Mutating an antibody Fv against MiaA

The target is tRNA (adenosine(37)-N6)-dimethylallyltransferase MiaA from Bacteroidota.

Target sequence: MHNLLKQGAIGNDYYCSSFLGKKQQSRKFTPIIIGLDAERELMYDRINRRVDIMIEDGLVEEAKALHQYKSLNALQTVGYRELFDYFDEKITLPEAIEMIKMNTRRFAKRQMTWFKRTNGVEWFDYTTPPAEIINYIERKL

Starting heavy chain (HC) and light chain (LC), each numbered sequentially: VH: QVQLKQSDAELVKPGASVKISCKASGYIDDEQAIHWVKQKPEQGLDWIGYISPSTGSTKYNEKFKDKVTLTADKSSSTASMHLNSLTSEDSAVYFCKRRDDDGHYWGQGTTLTVSS VL: DILMTQSHKFMSTSVGDRVSITCKASQDISDLVAWYQQKPGRSPKVLIYSATYRYTGVPDRFTGSGSGTDFTLTISNVQSEDLTDYFCQQYLLQPHTFGVGTKLELK

Here is the predicted structure of the unmutated complex.
């Protein structure tokens, strides 16, 4: 369970491709960082597939064994919370699984939103013509 | 690339025990489980259970829990299935399998024949 | 245990045709179904995971569809190498269970 959040939500493949260009106007470098926003659909597909792997490897049964301890803060995480609601008969098992996938995707989106607020990154859609990106880089030189 | 190599076919007598091994080559993530499957001729596939190599945790299909013991040795990247008290009903092809972020891998199968 | 039912043990087809193989689960399993191909003497090969996800290297003539209890593997433009065994598997709940398979034969 905790592996899903470490690997799927924080994993290496949400990073857009970056290109570090330099404009030297002083003794400091001014990097030009380009982000390609092509990764969202791929990230979501990877998250959904990883949730399926965790279920195949016993996530539901693991959560069942921990259900009696559901009040512990350490167990109030994506994956366990939704399955505890299923065991409490608040939702169906298919509903719990879809909520796990959705909540994991939402967590990953919030992390990407935080990353995109990092100064100095200019984001382009992955379908942006290369000439447009090159023009941007040239304007910053 | 990950490959799963299983031990050779076995011919054994009723009442004996056998170990079927499954060795991974290439890099694998020890956090993902190794599953075992039984296939008899002209019958479907039966899921036997799995073992997590990182924790040693196991789960068994109830119909195999008194027949099968799963173990894993991280240092050799080898999982093993021990079958006890063999009968002709245990004659089958046994597969190990696992899935990770990069692929879905099955061993080549180990044929077990229990014959008096 | 969740029963996976493939209603046709055998199906006849011709090269170039479209064929659909069905699988029904005894309860709602969302999209937690895999489809396997198995040639004689070989280990199963996964074609489809999560009901519709086709693995890299699997020809795009293989398509999975369905959710809940009714699932379909469709093979468009059947090739001679496709004339073999296909089965579904649920992995939502333990014990994981398989359909008994559908053998695709030359008409």
């Amino acid at each position: 369970m905790h592996n899903l959040l470490k690997q799927g939500a924080i994993g290496n493949d949400y990073y857009c491709s970056s290109f570090l260009g330099k404009k030297q106007q002083s003794r400091k470098f001014t990097p030009i960082i380009i982000g390609l926003d092509a990764e969202r659909e791929l990230m979501y597909d990877r998250i959904n597939r990883r949730v399926d792997i965790m279920i195949e490897d016993g996530l539901v049964e693991e959560a069942k064994a921990l259900h009696q301890y559901k009040s512990l803060n350490a167990l109030q995480t994506v994956g366990y919370r939704e399955l505890f609601d299923y065991f409490d008969e608040k939702i169906t098992l298919p509903e719990a699984i879809e909520m796990i996938k959705m909540n994991t995707r939402r967590f990953a989106k919030r992390q990407m939103t935080w990353f995109k607020r990092t100064n100095g990154v200019e984001w382009f859609d992955y379908t942006t013509p290369p000439a447009e990106i090159i023009n941007y880089i040239e304007r910053k030189l | 690339q990950v490959q799963l190599k299983q031990s050779d076919a076995e011919l054994v007598k009723p009442g004996a025990s056998v170990k079927i091994s499954c060795k991974a080559s290439g890099y694998i993530d020890d956090e993902q489980a190794i599953h075992w499957v039984k296939q008899k001729p002209e019958q479907g596939l039966d899921w036997i259970g799995y073992i997590s190599p990182s924790t040693g945790s196991t789960k068994y299909n109830e119909k195999f829990k008194d027949k099968v013991t799963l173990t894993a040795d991280k240092s050799s990247s080898t999982a093993s299935m021990h079958l006890n008290s063999l009968t002709s009903e245990d004659s089958a092809v046994y597969f190990c399998k696992r899935r990770d972020d990069d692929g879905h891998y099955w061993g080549q199968g180990t044929t077990l024949t229990v014959s008096s | 245990d969740i029963l996976m039912t493939q209603s046709h043990k055998f199906m006849s087809t011709s090269v170039g045709d479209r064929v659909s193989i069905t699988c029904k689960a005894s309860q709602d399993i969302s999209d937690l179904v895999a489809w396997y191909q198995q040639k004689p003497g070989r280990s199963p090969k996964v074609l489809i995971y999560s009901a519709t996800y086709r693995y890299t290297g699997v020809p795009d003539r293989f398509t999975g569809s369905g959710s809940g209890t009714d699932f379909t593997l469709t093979i468009s433009n059947v090739q001679s190498e496709d004339l073999t065994d296909y089965f579904c598997q649920q992995y939502l709940l333990q014990p994981h269970t398989f359909g008994v398979g559908t053998k695709l034969e030359l008409k």

All structures and effects on binding described here come from computation, and none has been measured experimentally.

1. The first trial mutates LC S to P at position 30 and D to I at position 31, and computed binding goes down. Proline keeps the serine's contact with target P94. LC D31 forms a salt bridge with target K101, despite lying near the like charge of target D52, whereas isoleucine only grazes both. LC Y49 and Y91 also lose hold of D52. The missing polar partner for K101 may matter, but the proline could equally be responsible.

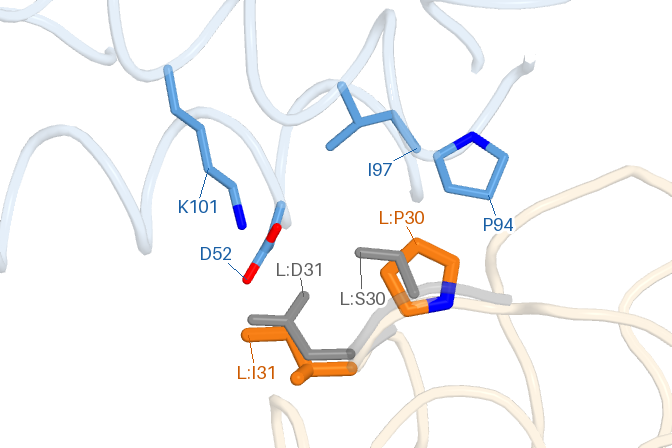
LC S30P and D31I near target D52, P94 and K101, with old side chains gray, new ones orange and target residues blue. Throughout, dashed lines are the polar contacts of just the one model drawn; some don't hold up in repeat predictions, and the text doesn't count them.

2. Mutating HC D to T at position 30 leaves predicted binding about the same. Neither residue makes a lasting contact with the target, and although LC Y49 slips off target D52, the starting design remains the current lead.

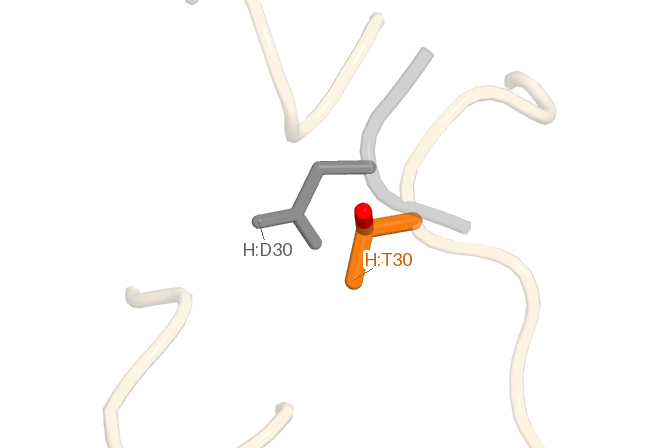
HC D30T, with no target residue near enough to show.

3. With LC D to N at position 31, computed binding hardly moves. The amide removes the like charge beside target D52 and replaces the salt bridge to target K101 with a hydrogen bond. LC Y49 and Y91 lose the same D52 contacts as in trial 1, so those losses alone probably do not explain that result.

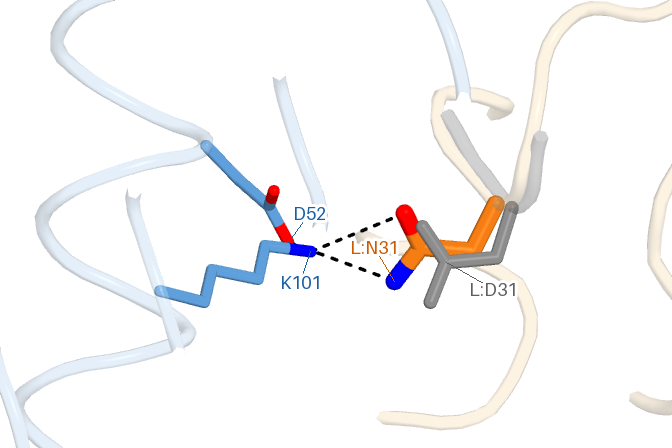
LC D31N beside target D52 and K101.

4. HC D to E at position 101 performs much like the current lead in silico. The longer acid gives up the salt bridge with target R50, instead lying against target R49 and I53 with a backbone hydrogen bond to R49. The gains and losses may roughly cancel.

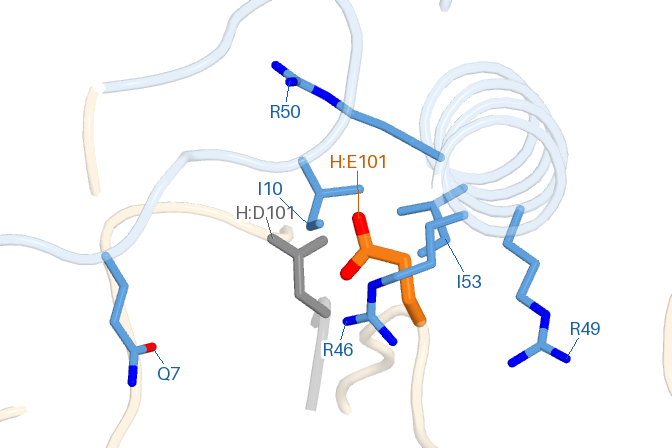
HC D101E among target R49, R50 and I53.

5. Two LC mutations, S to D at position 30 and Y to I at position 53, are predicted to impair binding severely. Beforehand, LC S30 rests on target P94 and LC Y53 has no stable contact; afterward, the complex cannot be modelled reliably. An acid near target E98 could be repelled, but that is conjecture, and neither mutation is tested alone.

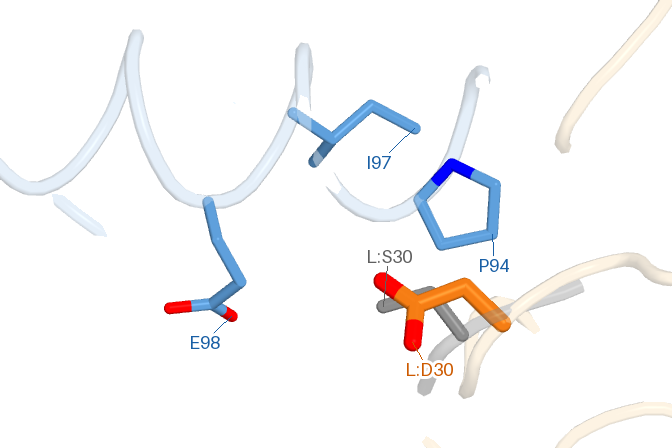
LC S30D near target P94, I97 and E98.

6. Combining HC A to Y at position 33 with LC L to I at position 92 is predicted to improve binding, and the pair becomes the current lead. Like the alanine, the tyrosine lies against target D57 and hydrogen-bonds to it through the backbone. The isoleucine keeps the leucine's hydrophobic partners, target L93 and I97, while LC Y49 and Y91 lose their D52 contacts. These contacts do not explain the gain, and neither mutation can be credited individually.

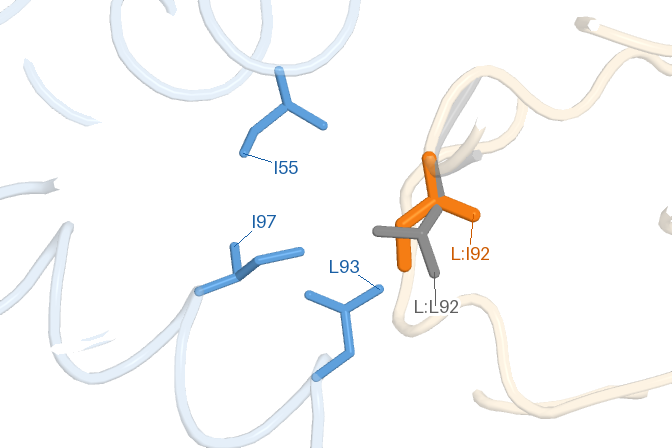
LC L92I with target I55, L93 and I97.

7. HC E to Q at position 31 makes no appreciable difference to computed binding and is not kept. The glutamate only brushes target Q7, and the glutamine only brushes target D57, so charge seems unimportant at this peripheral position.

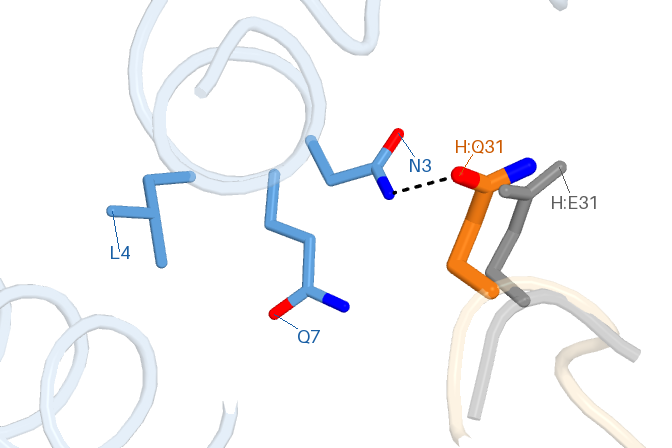
HC E31Q near target N3, L4 and Q7.

8. The mutation HC D to L at position 101 is predicted to strengthen binding and joins the current lead. The aspartate touches target R46, with a backbone hydrogen bond, and forms a salt bridge with target R50. Leucine spreads across target R46, R49, R50 and I53, its backbone now bonding to R49, and LC L32 gains contact with target D52. Arginines have long aliphatic stems, and covering these together with I53 is apparently worth more than the salt bridge.

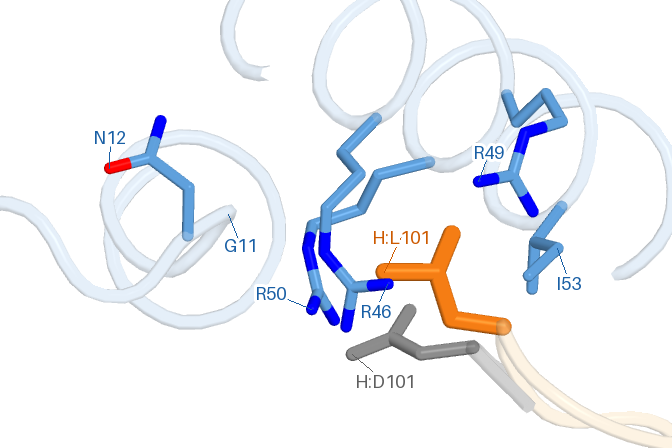
HC D101L among target R46, R49, R50 and I53.

9. Computed binding is essentially unchanged by HC S to A at position 57. Neither side chain engages the target consistently, so the hydroxyl has no evident job at the interface. The serine stays.

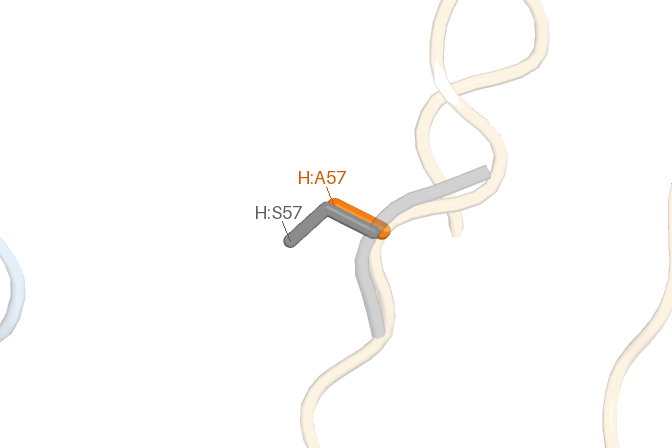
HC S57A, with no target residue within drawing range.

10. This trial pairs HC Y to L at position 33 with HC R to I at position 99, and the design is predicted to bind about as well as the current lead. Leucine still lies against target D57. Isoleucine keeps the arginine's contact with target I53 but replaces its salt bridge to target E56 with packing, while LC Y49 and Y91 pick up target I53 and D52, respectively. The added packing may offset the lost charge pair. Neither mutation is kept.

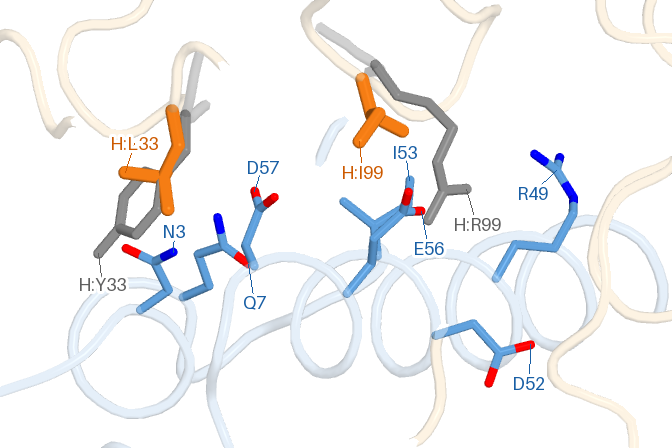
HC Y33L and R99I with target I53, E56 and D57.

11. With HC L to D at position 101 and LC I to M at position 92, the design underperforms in silico. Methionine touches the same target L93 and I97. The aspartate regains its salt bridge with target R50 but keeps only target R46 of the leucine's packing partners. Restored bonds from HC Y33 to target D57 and from LC Y91 to target D52 do not rescue it. This agrees with trial 8, although the methionine may also contribute.

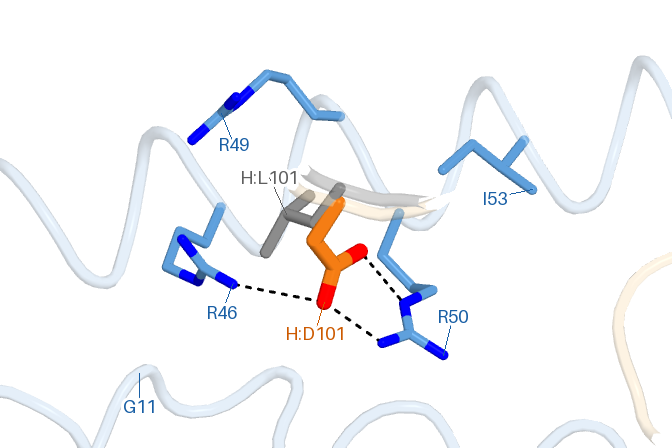
HC L101D among target R46, R49, R50 and I53.

12. LC V to L at position 33 has no clear effect on predicted binding and is left behind. The position makes no sustained contact with the target before or after, and the extra bulk seems to be tolerated.

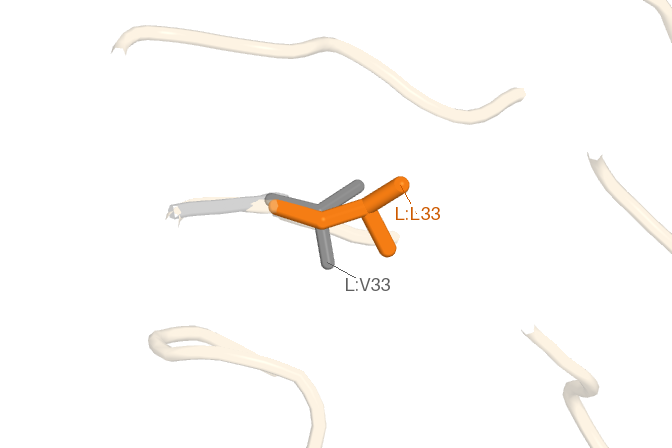
LC V33L, with no target residue close enough to appear.

13. Mutating HC L to W at position 101 together with LC S to N at position 30 is predicted to weaken binding. Tryptophan still covers target R46, R49 and R50 but misses I53, and neighboring HC D102 loses its salt bridge with R46. The asparagine keeps target P94 and adds a hydrogen bond to target E98. The bulky ring may fit less well than leucine, though its effect cannot be separated from the asparagine's.

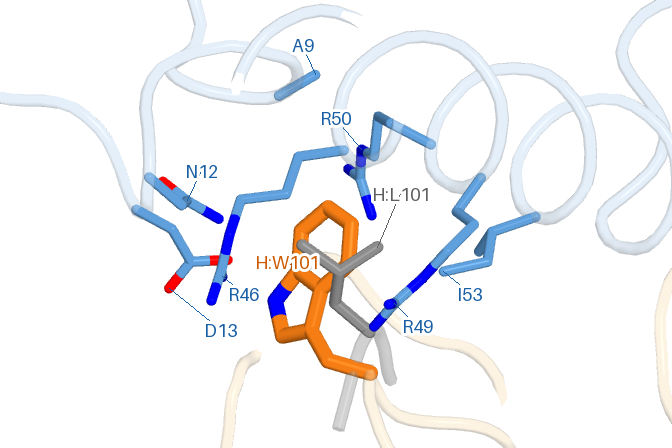
HC L101W with target R46, R49, R50 and I53.

14. LC L to F at position 32 and LC L to I at position 93 together leave computed binding about level. Phenylalanine adds target I97 to the leucine's contacts with target D52 and I55. The isoleucine keeps target L93 but loses V60. LC D28 also leaves target P94, and HC Y50 leaves target G58. Packing appears to be redistributed without net benefit, and the current lead stands.

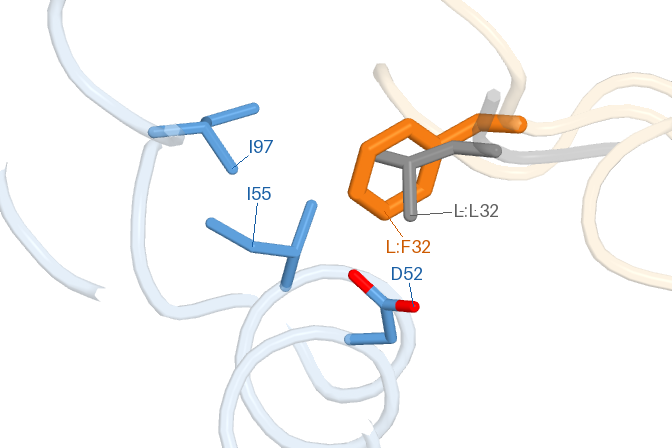
LC L32F against target D52, I55 and I97.

15. The design carrying LC D to Q at position 31 and LC I to N at position 92 is predicted to bind far worse. In the current lead, these positions pair with target K101 and pack against target L93 and I97, respectively; the mutant has no trustworthy binding mode to compare. Since an amide is tolerated at position 31 in trial 3, the likelier cause is a polar group on the hydrophobic patch, but this remains an inference.

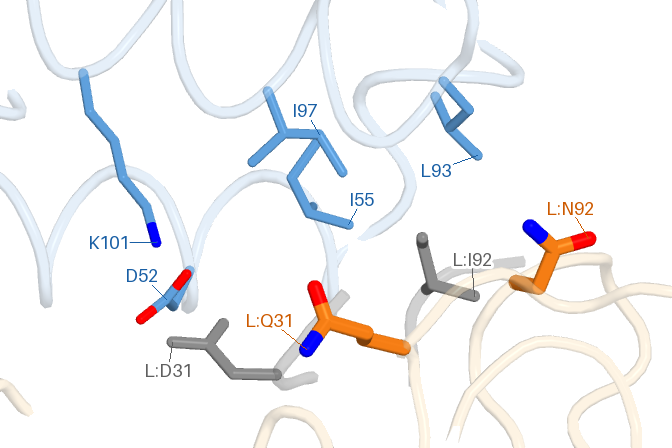
LC D31Q and I92N near target D52, L93, I97 and K101.

16. With HC S to K at position 54 and LC Q to L at position 94, computed binding goes up, and both enter the current lead. Neither residue at HC position 54 holds a steady target contact. Leucine keeps the glutamine's packing and backbone hydrogen bond with target E61 and also covers target G58. The gain comes despite losing the LC D31 salt bridge to target K101 and the packing of HC H35 on target E56 and HC Y50 on G58. Leucine is the more visible contributor, but lysine could add longer-range attraction to this acidic surface.

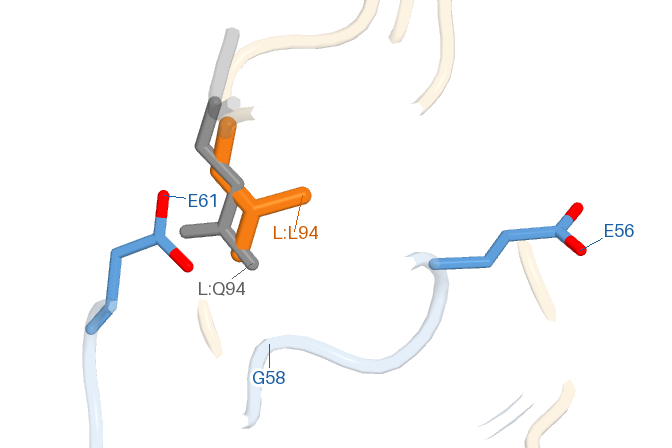
LC Q94L with target E56, G58 and E61.

The best design is the product of trial 16. It carries HC A33Y, S54K and D101L with LC L92I and Q94L, has a confidently modelled interface, and is predicted to bind far better than the start.

Final sequences: VH: QVQLKQSDAELVKPGASVKISCKASGYIDDEQYIHWVKQKPEQGLDWIGYISPKTGSTKYNEKFKDKVTLTADKSSSTASMHLNSLTSEDSAVYFCKRRDLDGHYWGQGTTLTVSS VL: DILMTQSHKFMSTSVGDRVSITCKASQDISDLVAWYQQKPGRSPKVLIYSATYRYTGVPDRFTGSGSGTDFTLTISNVQSEDLTDYFCQQYILLPHTFGVGTKLELK

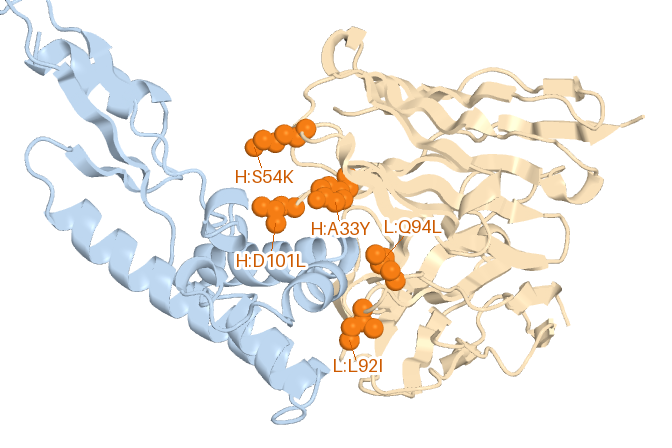
The final complex, with the target pale blue, the binder pale orange and side chains that differ from the start as orange spheres.

The predictions favor a polar center flanked by aliphatic packing. Target E56 pairs with HC K97 and R99 and contacts LC Y91 and H96, while target D57 takes hydrogen bonds from HC H35 and Y50 and packs against HC Y33. Most of these binder positions are untested, and leucine at HC 33 with isoleucine at HC 99 is tolerated.

The clearest preference is for leucine at HC 101, covering target I53 and the stems of R46, R49 and R50, with HC D102 supplying a countercharge for R46. On the other flank, the models favor hydrophobic residues at LC 32, 92 and 93 against target I55, V60, L93 and I97. Leucine at LC 94 suits target G58 and E61, though it is only tested alongside HC K54.

Acids at HC 101 are best avoided. On the weaker evidence of paired mutations, so are tryptophan there, a polar residue at LC 92, proline or aspartate at LC 30, and isoleucine at LC 31.